# Mutations in a minibinder against a DUF4369 domain-containing protein

The target was a DUF4369 domain-containing protein from Bacteroidaceae.

Target sequence: MTLVLLASCSEKYTIAGSSSQSSLDGKMAYIKLMEDNIYVPIDSCEVIHGQFIMSGVVDTVRFVSLFMDSDNFIPLVLEQGEISVSLANSSVKVTGTPLNEVLYSFLTSRDSLMMLINELPMKESKMYLDGYTQDEIDVELGRESAELNTALDKLETNFILNNSENILGVSWFMELCNSVRARFGYPTTTPQIDEIYGRAPESFRKNPAVEAYMKLVNGGH

Starting minibinder sequence: MTEDEERFGEAVFRELREARRRGGGRIGDFTFFQIVSSHAAAFSGNSDPPRDLVDEAYRLFMAMEPDSDDSEEIEEVVTALARIIRAVAEAAR

All structures and binding changes described here were predicted by computation, and none was confirmed by measurement.

## R14L/R51K

With R14L/R51K, predicted binding fell sharply. In the starting binder, R14 on helix 1 only grazed target residues A182 to G185, while R51 on helix 3 formed a salt bridge with target D138. Lysine preserved that positive charge, but the variant could not be placed reliably, so its contacts offered no explanation. The starting sequence remained the working design.

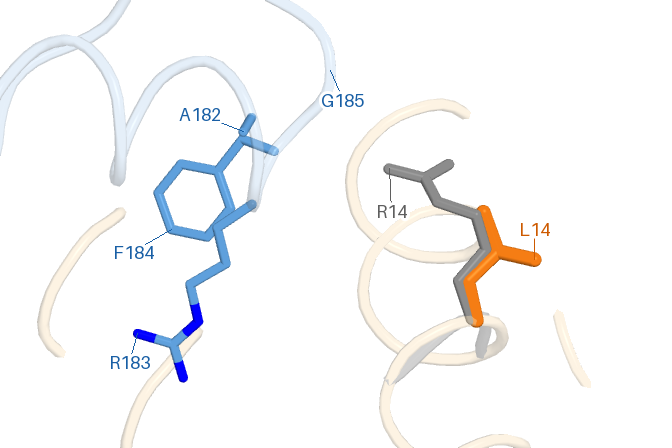
R14L laid onto the earlier pose, with the old side chain gray, the new one orange and target A182 to G185 blue. Each close-up shows one of several predicted models, with close polar atoms joined by dashes; a bond that most other predictions lack is treated as absent in the text.

## R14I/E15M

R14I/E15M was predicted to be a major setback and was discarded. Both mutations replaced charged helix 1 residues with hydrophobic ones, and no dependable pose emerged. Methionine could not reproduce the salt bridge from binder E15 to target R183, a plausible cost that could not be separated from that of R14I.

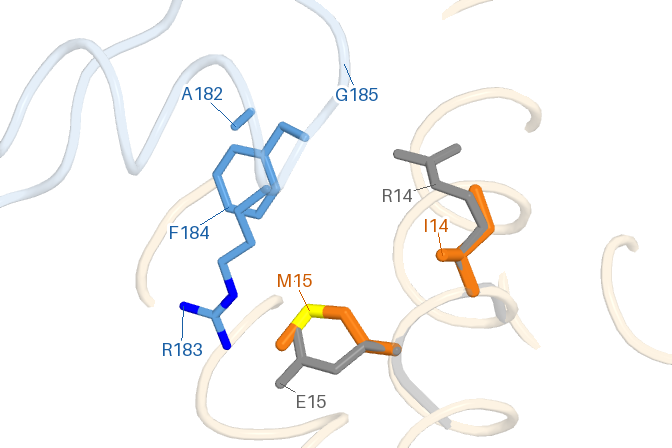
E15M and R14I laid onto the earlier pose, beside target A182 to G185.

## R14A/F30I

The R14A/F30I variant was predicted to bind worse and was not kept. On binder helix 2, F30 had rested against target E124, L141 and G142, with a backbone hydrogen bond to E124. The variant adopted a different pose, in which I30 met target F184 and A14 made no consistent contact. Losing the aromatic ring may have loosened the original anchorage.

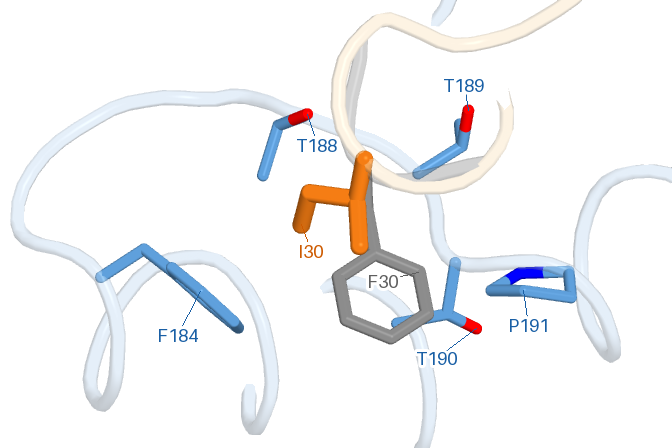
F30I, with the old binder laid onto the new pose, near target F184 and T188 to P191.

## R7P/R51Y

The binder bearing R7P/R51Y was expected to hold the target far less well than the working design, which was retained. Binder R7 had lain against target Y186, and R51 had paired with target D138. Proline may have distorted helix 1, and tyrosine could not form a salt bridge, but no credible pose was available to distinguish these explanations.

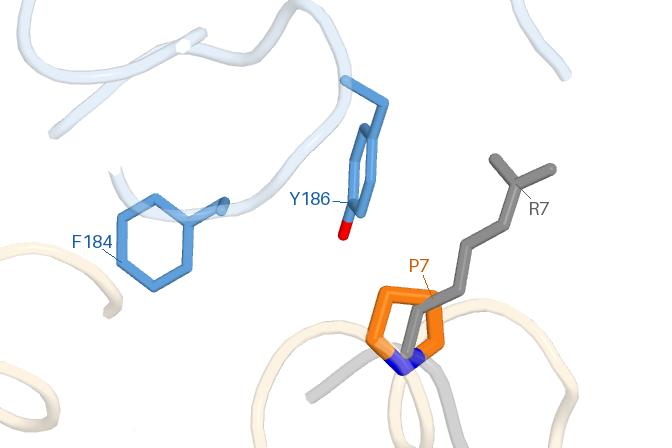
R7P beside target F184 and Y186.

## R14W/R51A

For R14W/R51A, computed affinity worsened greatly, and the pair was dropped. Tryptophan added bulk where the binder skirted target A182 to G185, while alanine removed the charge facing target D138. Either could have contributed to the lack of a well-defined pose.

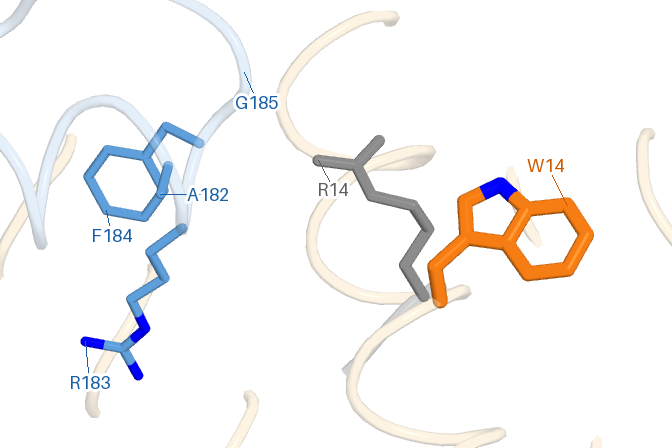
R14W laid onto the earlier pose, next to target A182 to G185.

## R26S/D29L

With R26S/D29L, predicted binding rose. Binder D29, on helix 2, had held a negative charge close to target D138. Leucine kept the backbone hydrogen bond to target E124 and the contact with target Q134, probably while relieving that repulsion. Binder E15 also gained packing against target R183. Loop position 26 made no lasting contact before or after, although an indirect contribution remained possible. This variant became the working design.

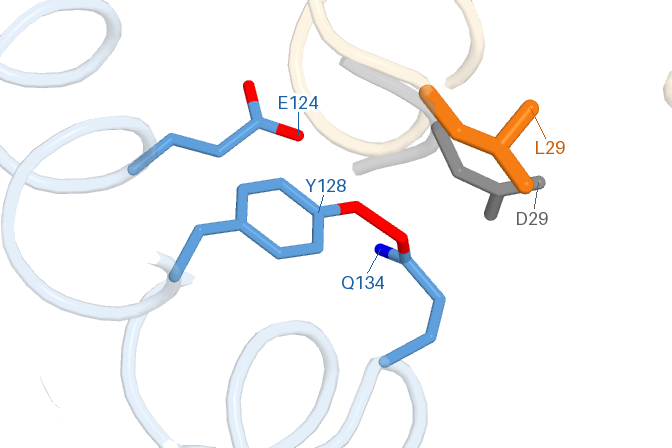
D29L with target E124, Y128 and Q134.

## F8V/H39Y

F8V/H39Y was a predicted improvement, and both mutations were carried forward. On helix 1, F8 had made no stable contact, whereas the smaller valine settled against target F184 and Y186. On helix 2, H39 had touched target F184, and tyrosine reached both R183 and F184, although binder E15 lost its packing against R183. Fuller coverage of this aromatic patch plausibly explained the joint gain.

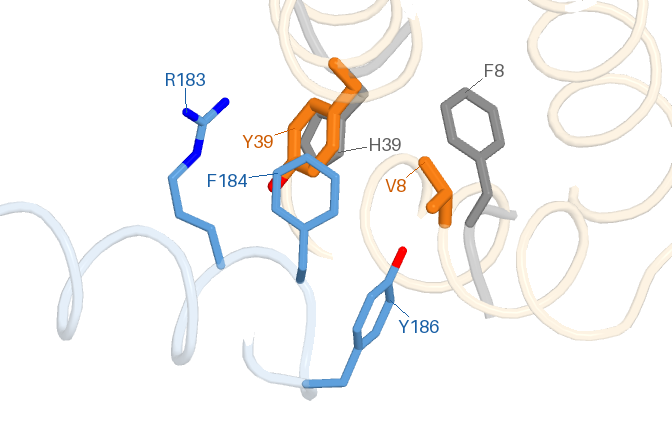
H39Y and F8V around target R183, F184 and Y186.

## V8L/T31A

The V8L/T31A variant bound far worse in the prediction, lacked a reliable pose and was set aside. Binder T31, on helix 2, had contacted target P121 and hydrogen-bonded to target E124 through both backbone and side chain. Alanine removed the hydroxyl, while leucine may have fitted target F184 and Y186 less well than valine.

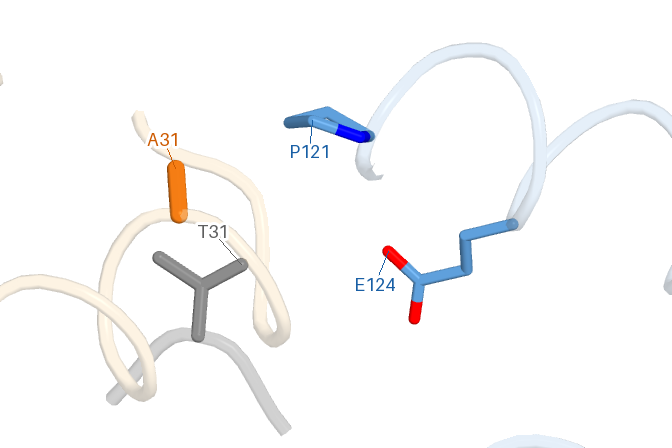
T31A beside target P121 and E124.

## E15Q/L29H

The binder bearing E15Q/L29H was predicted to attach less well than the working design and was rejected. Neutral Q15 only brushed target R183, where glutamate had formed a salt bridge, and binder A11 lost contact with target F184. H29 preserved leucine's contacts with target E124 and Q134, making the missing charge pair the likelier cause.

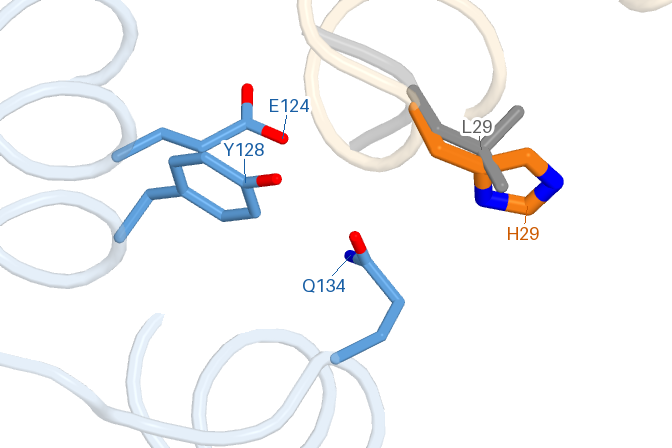
L29H with target E124, Y128 and Q134.

## V8S/A41I

Modelled affinity worsened with V8S/A41I, so neither mutation was kept. Serine exchanged valine's packing against target F184 and Y186 for a hydrogen bond to Y186. On helix 2, I41 pressed against target P191, which alanine had scarcely reached, and binder Y39 gained a hydrogen bond to target R183. These additions may not have repaid the lost nonpolar contact at position 8.

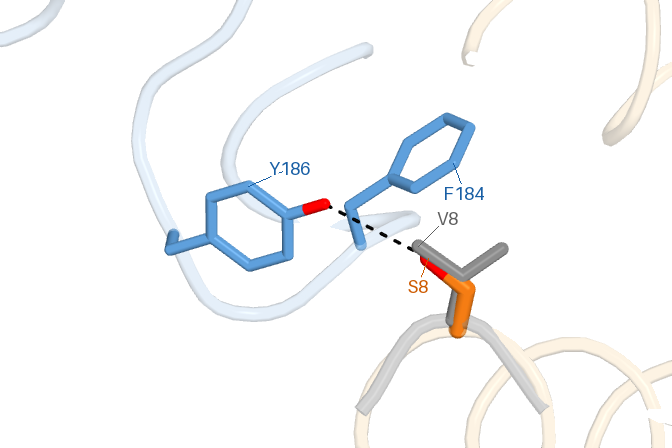
V8S beside target F184 and Y186.

## Q34F/Y39R

With Q34F/Y39R, predicted binding dropped steeply, leaving the working design unchanged. Phenylalanine could not supply the hydrogen bond from binder Q34, on helix 2, to target S145. Arginine replaced a ring lying against target R183 and F184 with a charge that R183 might repel. Without a trustworthy pose, both explanations remained tentative.

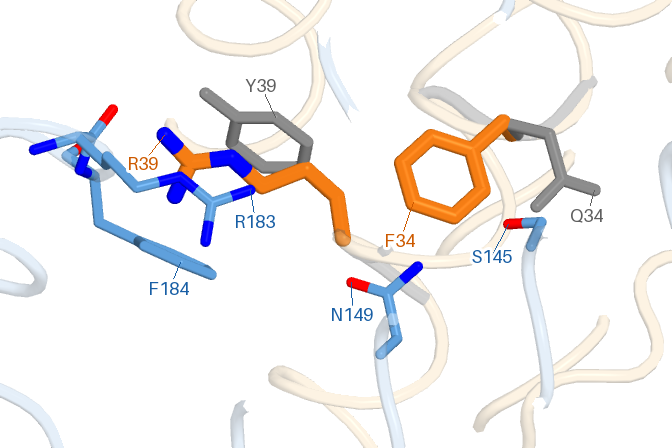
Y39R and Q34F laid onto the earlier pose, with target S145, N149, R183 and F184.

## F30W/Y39F

F30W/Y39F was predicted to make little difference and was not adopted. Binder W30 retained contacts with target E124, I137 and L141, lost G142, and added L120, D138 and S145. Like tyrosine, F39 lay against target R183 and F184. Both positions seemed to tolerate another aromatic residue, although opposing effects could have cancelled.

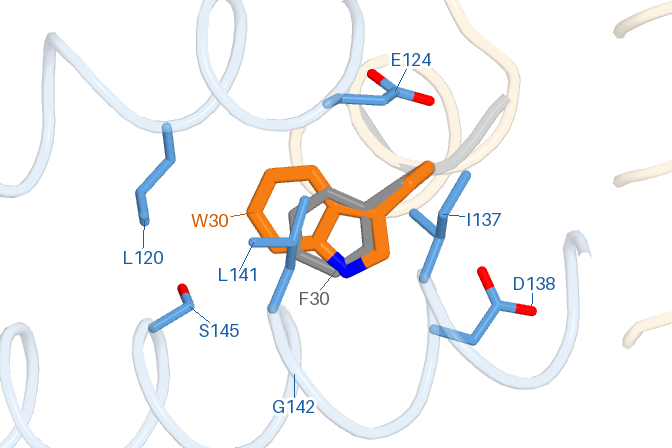
F30W among target L120, E124, I137, D138, L141, G142 and S145.

## A41Q/F43Y

The A41Q/F43Y variant was computed to bind worse and was abandoned. Both helix 2 mutations added contacts: Q41 hydrogen-bonded to target D153, and Y43 engaged target F184 more closely than F43 had. Elsewhere, binder F30 reached target L120 and P121, and Q34 bonded to the backbone of target I117. However, binder L29 and F30 lost their backbone hydrogen bonds to target E124, and L29 left target Q134, perhaps outweighing the gains.

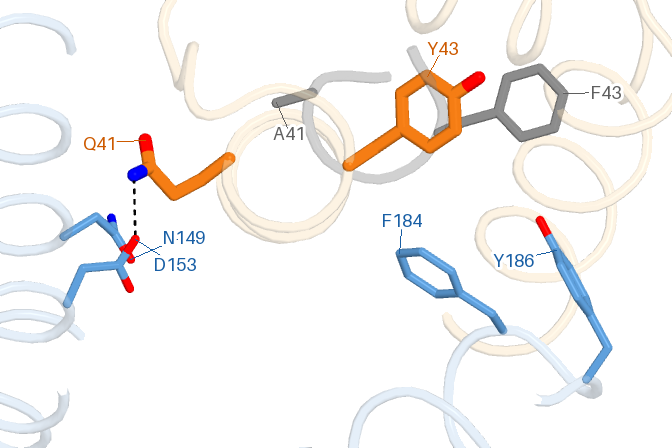
F43Y and A41Q with target N149, D153, F184 and Y186.

## L29R/F43R

The binder bearing L29R/F43R was predicted to hold the target better than the working design and replaced it. R29 stayed against target Q134 and traded the backbone hydrogen bond to target E124 for a salt bridge with D138. R43 hydrogen-bonded to target T188, whereas phenylalanine had only skimmed F184 and Y186.

Binder D4 and R14 gained hydrogen bonds to target Y186 and the F184 backbone, respectively. Binder F30 exchanged target G142 for L120, and T31 lost its packing against target P121 and its backbone bond to E124. Better polar complementarity probably contributed, although neither arginine was tested alone.

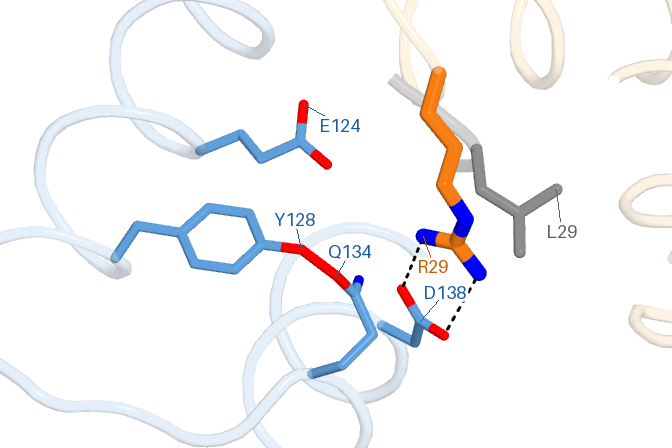
L29R with target E124, Y128, Q134 and D138.

## F30Y/R51Y

Predicted affinity declined for F30Y/R51Y, which was not retained. Y30 kept phenylalanine's contacts with target L120, P121, E124 and L141. Y51 still touched target D138 and bonded to its backbone, but the salt bridge disappeared. That loss was the most evident explanation, although the added hydroxyl at position 30 may also have mattered.

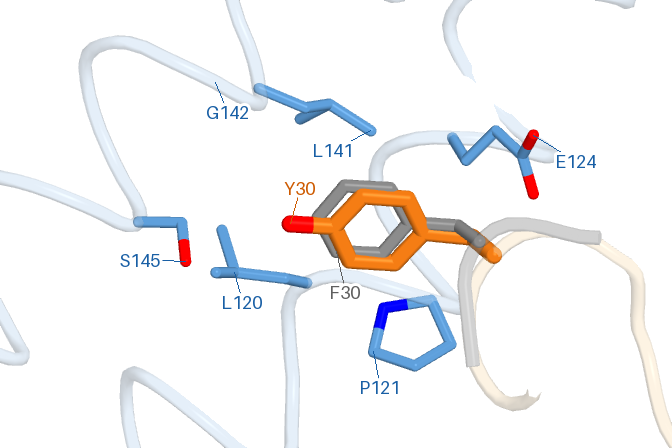
F30Y among target L120, P121, E124, L141, G142 and S145.

## R7I/I35G

With R7I/I35G, predicted binding went down, and the working design stood. I7 still contacted target Y186, while G35 lost isoleucine's marginal contact with target R183. Binder D4, A11 and R14 lost their interactions with target Y186 or F184, whereas R29, F30 and T31 regained contacts with target E124, G142 and P121, respectively. Glycine may have destabilized helix 2, letting the binder shift.

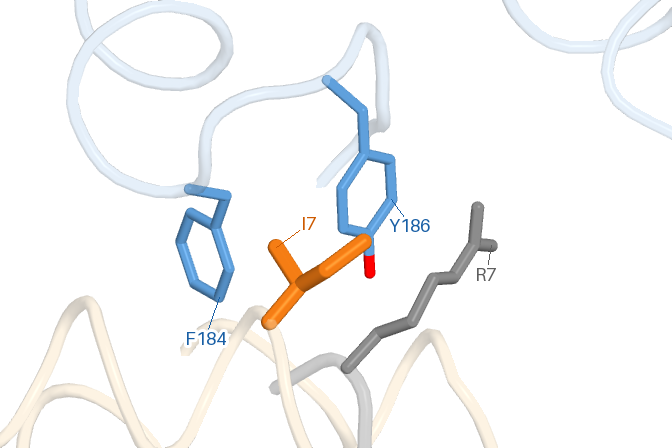
R7I beside target F184 and Y186.

## The final design and the target's preferences

The best design was the L29R/F43R variant, which carried F8V/R26S/D29R/H39Y/F43R relative to the start. It had a confidently modelled interface and was predicted to bind far better than the starting binder.

Final sequence: MTEDEERVGEAVFRELREARRRGGGSIGRFTFFQIVSSYAAARSGNSDPPRDLVDEAYRLFMAMEPDSDDSEEIEEVVTALARIIRAVAEAAR

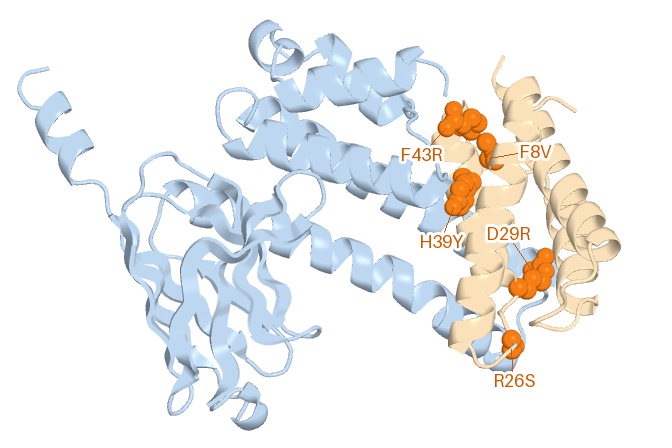
The final complex, with the target pale blue, the binder pale orange and side chains differing from the start as orange spheres.

Because mutations came in pairs, preferences at single positions remained inferences. Around target R183, F184 and Y186, the predictions favored compact nonpolar binder residues (V8, A11 and A42) and an aromatic ring at position 39. Polar residues surrounded this patch: binder E15 and S38 engaged target R183, D4 and R7 met Y186, R14 bonded to the F184 backbone, and R43 reached T188.

Along the target helices, the predictions favored phenylalanine or tryptophan at binder position 30, against target L120, E124 and L141. They also favored a hydrogen-bonding glutamine at position 34 and arginines at 29 and 51 facing acidic target D138.

The predictions disfavored designs that placed an acid near target D138, removed the salt bridges to D138 or R183, or introduced proline or glycine into the binder helices. Variants replacing binder R14 or T31, or exchanging V8 for leucine or serine, were likewise predicted to bind worse.